# Mutations in a minibinder against a DUF551 domain-containing protein

The binder covered a surface of loops and strands on a DUF551 domain-containing protein from Eubacteriales, where a largely hydrophobic patch lay beside acidic loops. The starting design, an 88-residue helical minibinder, faced this surface with helices 1 and 3.

Target sequence, possibly one domain of the protein: MAEQNEMLKIVTPMMEHVCDHLCRFPGEIERKVDLEEVCAGCQMGKYVCDILNTYNRVKQEWIPVAERLPDVPIDTEDEHCPYFNVTFLNGVVNTLQFTSDECTWFDEEGNVYNDVLAWMPLPEKYQESDKGEY

Starting binder sequence: NKEGKEKKRKIRILRLIKEANTYLDQVREQGFSSGFISGAEKEFEELVEEAEEALKSGESKEEFKDIKEKLAILIYKMIIALLEKNNQ

The predicted pose of the binder on its target:
């Protein structure tokens, strides 16, 4: 697969365990062609697809700087530039500001970093649950 | 003002072109494959042509932004490749 699917590495062994060791049909159905017909109607494949589709929908992914950079409005002053999560080449994760004016990553002290490998947006801020009864 | 901001955008693109050329020189000297070098050279040449057309016409703010981003991405590709090679 061109796209990596980490969930498939978990679900595939689970499916094989259920089908090979827990399912009654391999022990009850003598002919292979009859077993294949029963398995073709099995809901296991649907559940596996549903799991994989849900995982892909909700996962977040790092964006390599070699593919895409943040889109910050031009002429944004440094102090107003947004923060992003970054992974450095050495594997350390931190936060940095980005300016589209110079296409550079920098910290609060103005140090510039050239060894950012990937980035992603910060999560949304914490939202207090509906507690209208203060 | 509007005229000063347009001049800054042009200066920034020219700086990125010079910087990209500097890193391309380093890539040529550091023993990368001919495919990597020629790919980077081709992308650089195409972006320089786009930048020259945009600078001559002076027409699109969005075109300047797109060209600048592509130049920066090319530069980061080369920086990362150089850093990884020097760490091995």
């Amino acid at each position: 697969m061109a796209e990596q699917n980490e969930m498939l590495k978990i679900v595939t062994p689970m499916m094989e365990h259920v089908c090979d060791h827990l399912c009654r049909f391999p022990g009850e159905i003598e002919r292979k062609v009859d077993l294949e017909e029963v398995c073709a109607g099995c809901q296991m494949g649907k559940y596996v697809c549903d799991i994989l589709n849900t995982y892909n929908r909700v996962k977040q992914e790092w964006i390599p700087v070699a593919e895409r950079l943040p889109d910050v409005p031009i002429d944004t002053e440094d102090e107003h530039c947004p923060y992003f999560n970054v992974t450095f080449l050495n594997g350390v994760v931190n936060t940095l500001q980005f300016t589209s004016d110079e296409c550079t990553w920098f910290d609060e002290e103005g140090n510039v970093y050239n060894d950012v490998l990937a980035w992603m947006p910060l999560p949304e801020k914490y939202q207090e649950s509906d507690k209208g009864e203060y | 003002n509007k005229e000063g901001k347009e001049k800054k955008r042009k200066i920034r693109i020219l700086r990125l072109i010079k910087e990209a050329n500097t890193y391309l020189d380093q890539v040529r000297e550091q023993g990368f494959s001919s495919g990597f070098i020629s790919g980077a050279e081709k992308e650089f040449e195409e972006l320089v042509e786009e930048a020259e057309e945009a600078l001559k016409s002076g027409e699109s703010k969005e075109e300047f932004k797109d060209i600048k981003e592509k130049l920066a991405i090319l530069i980061y590709k080369m920086i990362i490749a150089l850093l990884e090679k020097n760490n091995q």

Every structure and effect reported here was computed by prediction rather than measured. Each step modified the best design so far, and residues belong to the binder unless identified as the target's.

Step 1. Lys5→Thr/Ile73→Met/Lys77→Arg altered both facing helices. In helix 1, Lys5 had rested against target Asp75; in helix 3, Ile73 had touched target Ala66 and Leu69, and Lys77 target Ala66. Predicted affinity for the variant fell sharply. No reliable binding arrangement emerged, so the loss could not be traced to one mutation.

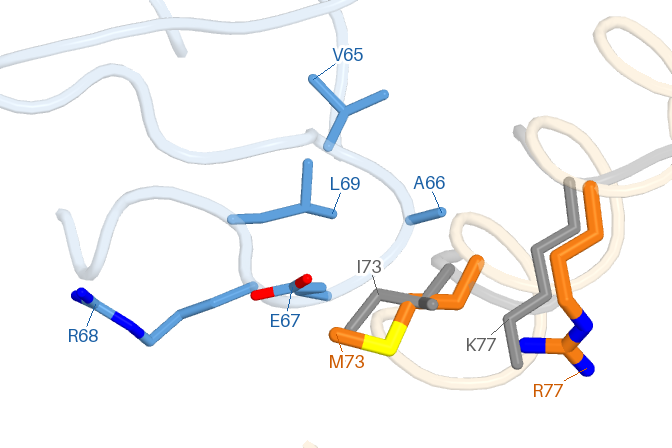
Ile73→Met and Lys77→Arg are shown near target Ala66 and Leu69, with old side chains gray, new ones orange and target residues blue. Only one of the repeated predictions is pictured each time, with dashes for its possible hydrogen bonds; a bond that most other predictions lack is treated as absent in the text.

Step 2. Tyr76→Asp/Lys77→Leu/Asn87→Ser lay in helix 3. Tyr76 had contacted target Val65, Leu69 and Trp105 and hydrogen-bonded to the backbone of target Cys103, while Lys77 had met target Ala66 and Asn87 had grazed target Leu89. With these mutations, affinity was expected to decrease greatly. The complex could not be modelled with confidence, but burying a charged aspartate among hydrophobic residues was a plausible penalty.

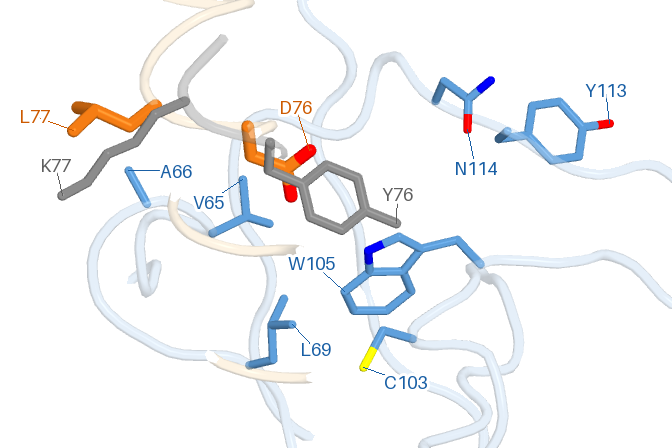
Tyr76→Asp and Lys77→Leu are shown with target Val65, Ala66, Leu69 and Trp105.

Step 3. Tyr76→Phe removed only the hydroxyl from the residue that had bonded to target Cys103. The variant was assessed as probably a worse binder. The ring kept its contacts with target Val65, Leu69 and Trp105, but the hydrogen bond disappeared. A new bond from Glu69 to the backbone of target Leu69 apparently did not compensate, suggesting that the site favored a ring with a polar tip.

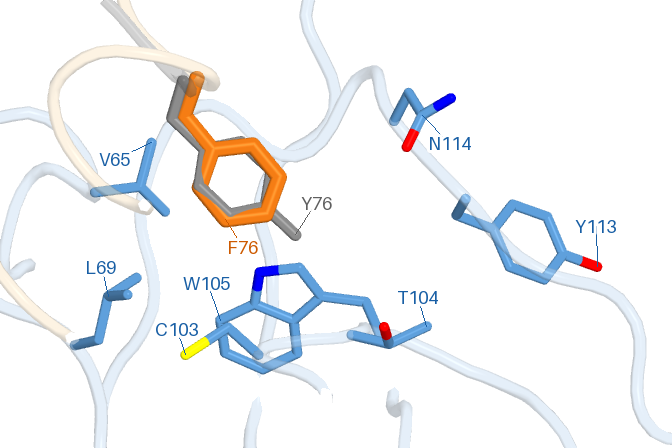
Tyr76→Phe is shown with target Val65, Leu69, Cys103 and Trp105.

Step 4. Lys68→Glu/Ile73→Leu/Leu83→Arg spanned helix 3. Lys68 had hydrogen-bonded to the backbone of target Ser100, Ile73 had touched target Ala66 and Leu69, and Leu83 had lain against target Leu89 and Asp115. What the combination produced was much weaker predicted binding. Its placement on the target was uncertain, although a glutamate near acidic target Asp101 and Glu102 may have been repelled.

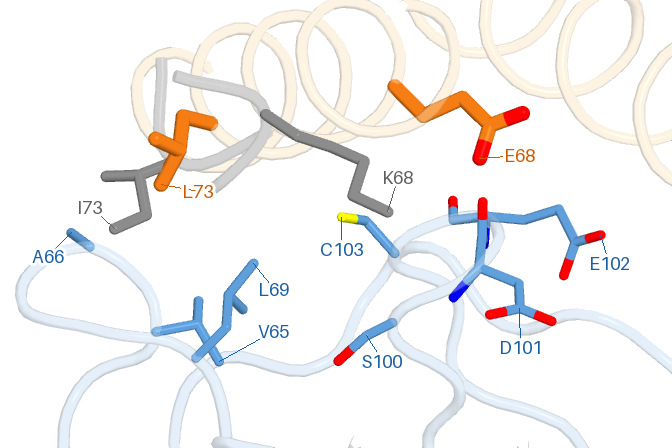
Ile73→Leu and Lys68→Glu are shown with target Ala66, Leu69, Ser100 and Asp101.

Step 5. Ile73→Met/Tyr76→Leu/Ile80→Val changed three helix 3 residues that together had covered target Val65, Ala66, Leu69, Trp105 and Leu117. In this case, modelled binding suffered badly, and no dependable structure of the complex resulted. All three replacements were nonpolar, which suggested that the patch needed particular shapes, or the tyrosine's hydrogen bond, as well as hydrophobicity.

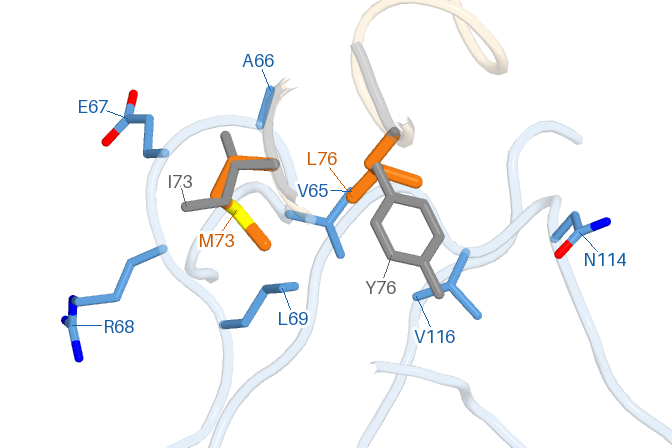
Tyr76→Leu and Ile73→Met are overlaid on the earlier design's pose near target Val65, Ala66 and Leu69.

Step 6. Leu83→Val shortened a side chain late in helix 3 that had touched target Leu89 and Asp115. Predicted affinity went up, and the mutation was carried forward. Val83 touched only target Leu89, which also gained a contact with binder Ile80 and lost one with binder Glu84. The smaller residue may have let the helix present a more hydrophobic face to that leucine.

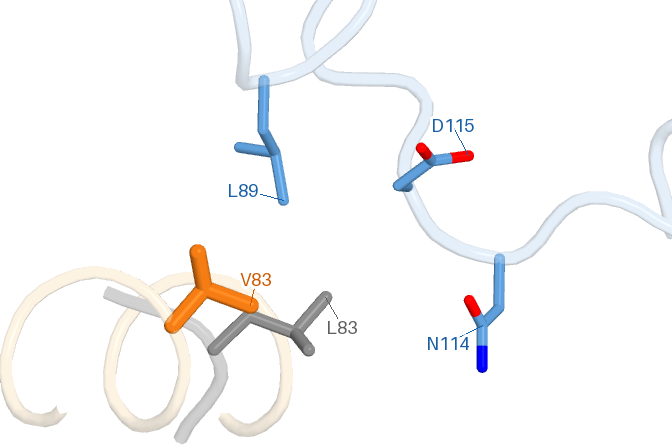
Leu83→Val is shown with target Leu89, Asn114 and Asp115.

Step 7. Ala72→Val enlarged a helix 3 residue that had sat against target Cys103. With this mutation, a large decrease in affinity was expected. Val72 met target Leu69 instead, and the binder shifted. Arg12 traded its contacts with target Asp101 for hydrogen bonds to target Glu102 and Thr104, and Arg15 lost a salt bridge to target Glu102. The wholly nonpolar branched side chain may have fitted poorly beside target Cys103 in this design.

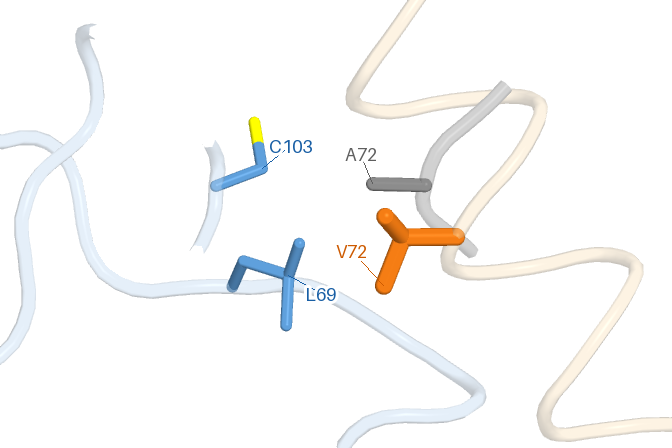
Ala72→Val is shown with target Leu69 and Cys103.

Step 8. Arg12→Asn/Glu69→Lys/Ala72→Leu involved helices 1 and 3. Arg12 had formed salt bridges with target Asp101 and Glu102, Glu69 had touched target Leu69 and bonded to its backbone, and Ala72 had met target Cys103. The variant was rated as probably a far worse binder. It could not be placed reliably, leaving lost polar contacts and crowding by Leu72 as possible causes only.

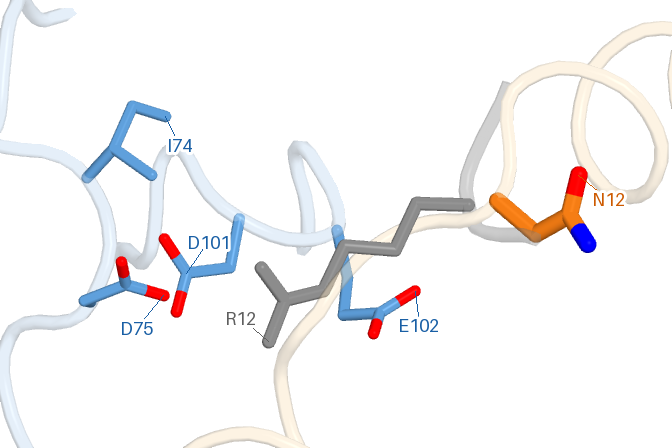
Arg12→Asn is overlaid on the earlier design's pose near target Asp101 and Glu102.

Step 9. Arg12→Lys/Glu52→Val/Glu63→Lys replaced the same salt-bridging arginine and two glutamates, in helices 2 and 3, that had made no consistent target contact. The predicted result was weaker binding. Lys12 still touched target Asp101 and Glu102 but formed a salt bridge only with the latter, and Glu69 no longer rested against target Leu69. Lysine may have matched the loop less well than arginine's broader guanidinium group, although its effect was not isolated.

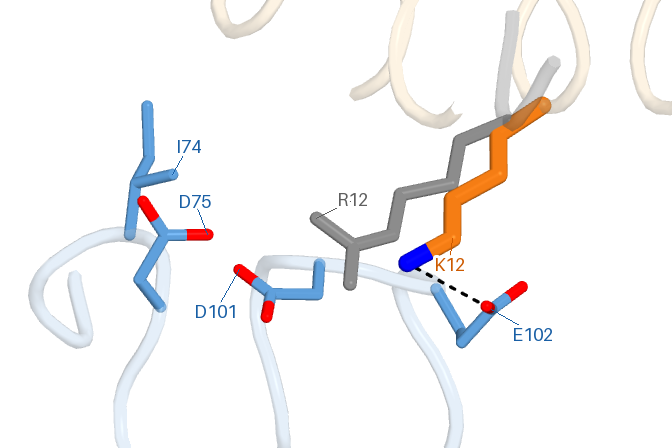
Arg12→Lys is shown with target Asp101 and Glu102.

Step 10. Lys5→His/Arg12→Tyr/Lys68→Tyr exchanged three basic residues for rings. Lys5 had brushed target Asp75, Arg12 had paired with target Asp101 and Glu102, and Lys68 had bonded to the backbone of target Asp101. Here, computed binding suffered greatly. His5 touched target Asp75, Tyr12 target Glu102, and Tyr68 target Asp101 and Cys103, but the salt bridges and hydrogen bond were gone. Removing so much positive charge beside acidic loops probably contributed.

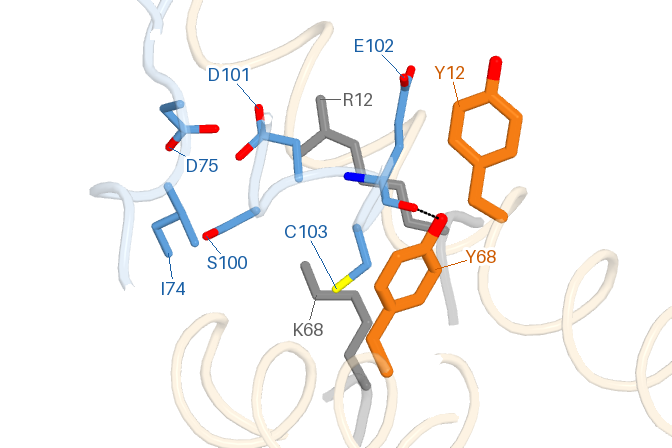
Lys68→Tyr and Arg12→Tyr are shown with target Asp101, Glu102 and Cys103.

Step 11. Lys65→His/Lys68→Met/Ala72→Thr changed successive turns of helix 3. Lys65 had formed a salt bridge with target Asp71, Lys68 had bonded to the backbone of target Asp101, and Ala72 had touched target Cys103. Predicted affinity rose sharply, and all three mutations joined Val83 in the best design so far. His65 lay against target Ile74 and Ser100 and hydrogen-bonded to the serine's backbone, Thr72 spanned target Leu69 and Cys103, and Met68 made only glancing contacts. Tyr76 gained a hydrogen bond to target Trp105, Lys5 gained a salt bridge to target Asp75, and Arg12 exchanged its salt bridges for a bond to the backbone of target Glu102. A closer overall fit seemed likely, but no single mutation could be credited. Because threonine resembles valine in size, its hydroxyl or its altered neighbors may have explained the contrast with step 7.

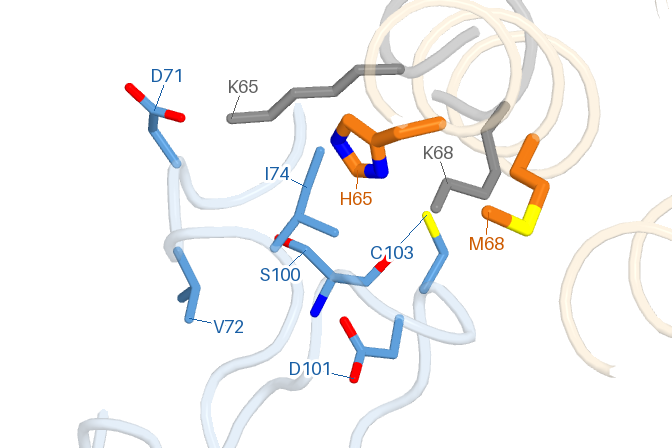
Lys65→His and Lys68→Met are shown with target Asp71, Ile74, Ser100 and Asp101.

Step 12. Arg28→Ile/Gly39→Ala/Ile79→Lys placed one mutation in each helix. Only Ile79 had reached the target, lightly, at its Leu89 and Asn114. With these changes, affinity was expected to stay about the same, and they were not retained. Lys79 hydrogen-bonded to the backbone of target Asn114, and Met68 settled against target Glu102 and Cys103. The added contacts brought no evident benefit, for reasons that remained unclear.

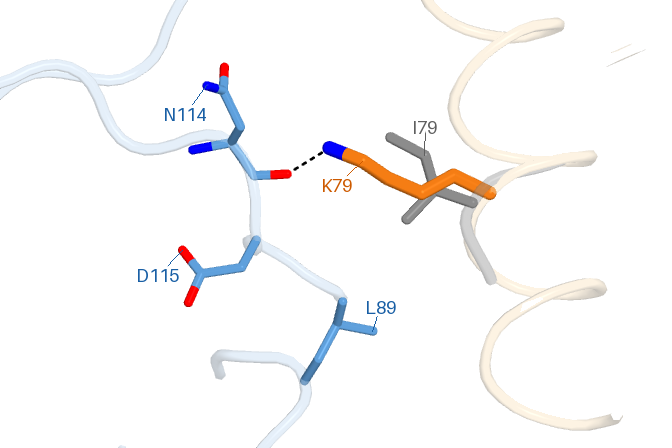
Ile79→Lys is shown with target Leu89, Asn114 and Asp115.

Step 13. Ile11→Ala/Glu19→Met/Tyr76→Met changed two helix 1 residues lacking stable target contacts, plus the tyrosine that had touched target Val65 and Leu69 and bonded to target Trp105. This was classed as probably a much worse binder. Met76 touched target Val65 and Leu89 without a hydrogen bond, while Thr72 lost target Cys103 and Ile73 lost target Leu69. Removing the ring probably loosened neighboring contacts, although the helix 1 mutations may also have mattered.

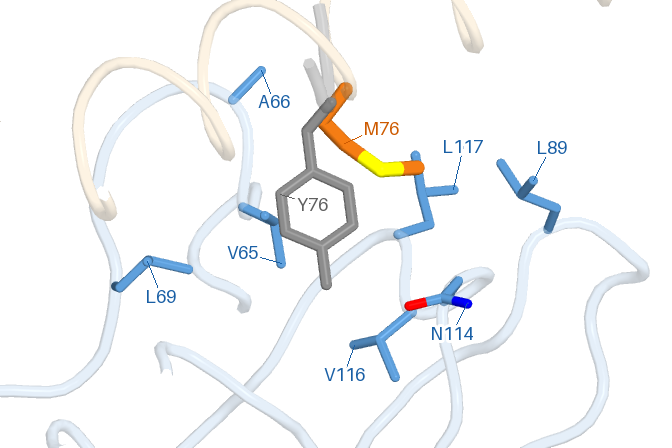
Tyr76→Met is shown with target Val65, Leu69 and Leu89.

Step 14. Asn1→Gly removed the side chain of the first residue, which had sat in a loop without lasting target contact. What it produced was essentially unaltered predicted binding, and it was not carried forward. Gly1 likewise did not engage the target, consistent with a position outside the interface.

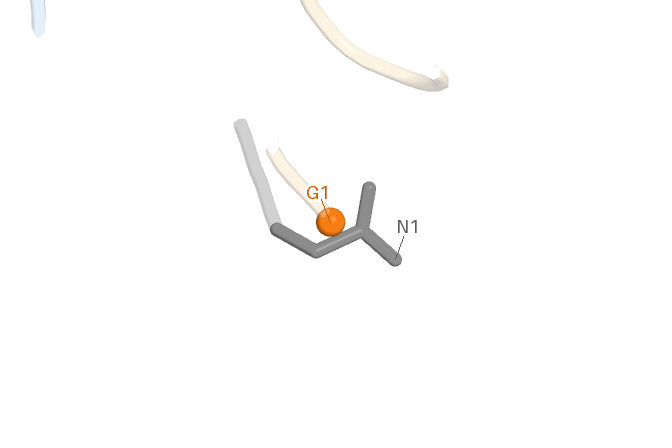
Asn1→Gly is shown with no target residue near enough to be drawn.

Step 15. Arg12→Glu/Lys61→Met/Glu62→Tyr altered three charges. Arg12 had bonded to the backbone of target Glu102; in helix 3, Lys61 and Glu62 had touched target Ile74, and Lys61 had paired with target Asp75. With this set, modelled binding deteriorated greatly. Glu12 placed a negative charge beside target Glu102, Met61 lacked the salt bridge, and Tyr62 made no consistent contact. Repulsion and lost attraction probably outweighed new salt bridges from Lys8 to target Glu102 and Arg9 to target Asp101.

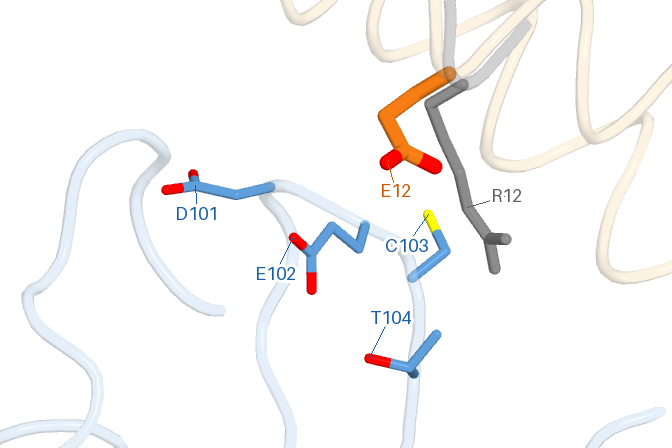
Arg12→Glu is shown with target Asp101, Glu102 and Thr104.

Step 16. Arg12→Tyr/Glu62→Tyr/Glu69→Gly again replaced the residues facing target Glu102 and Ile74, along with Glu69, which had skimmed target Leu69 and Cys103. Predicted affinity went down. Tyr12 touched target Asp101 and Glu102 and hydrogen-bonded to the latter, while Tyr62 and Gly69 preserved the earlier contacts. The contacts therefore did not explain the decline; losing arginine's charge or destabilizing helix 3 with glycine may have contributed.

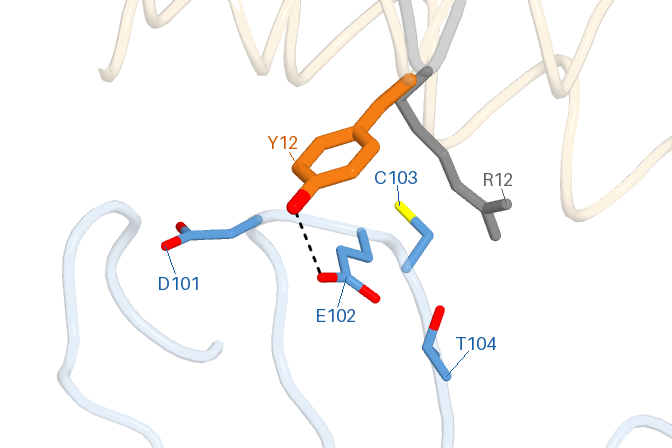
Arg12→Tyr is shown with target Asp101, Glu102 and Cys103.

The best design overall came from step 11 and carried Lys65→His/Lys68→Met/Ala72→Thr/Leu83→Val. Its interface was modelled with confidence, and it was predicted to bind far better than the starting design.

Final binder sequence: NKEGKEKKRKIRILRLIKEANTYLDQVREQGFSSGFISGAEKEFEELVEEAEEALKSGESKEEFHDIMEKLTILIYKMIIALVEKNNQ

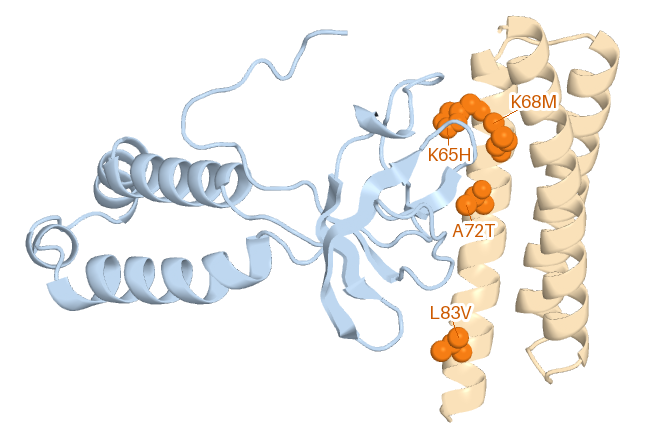
The whole final complex is shown with the target pale blue, the binder pale orange and the side chains that differ from the start as orange spheres.

Overall, the predictions favored a helix laid across the target's hydrophobic patch, with Tyr76 supplying both a ring against target Val65 and Leu69 and a hydrogen bond. Ile73, Lys77 and Ile80 extended the coverage to target Ala66 and Leu117, although none was varied alone. Valine was preferred to leucine at binder position 83. His65, Met68 and Thr72 were favored as a group, with histidine reaching target Ile74 and Ser100 and threonine bridging target Leu69 and Cys103.

Beside the acidic loops, the predictions favored keeping Arg12 near target Glu102 and basic residues such as Lys5 and Lys61 near target Asp75, though this evidence came from combined mutations. They disfavored every tested replacement of Tyr76, even phenylalanine, as well as variants with valine or leucine at binder position 72 or an acidic side chain at binder position 12 or 68.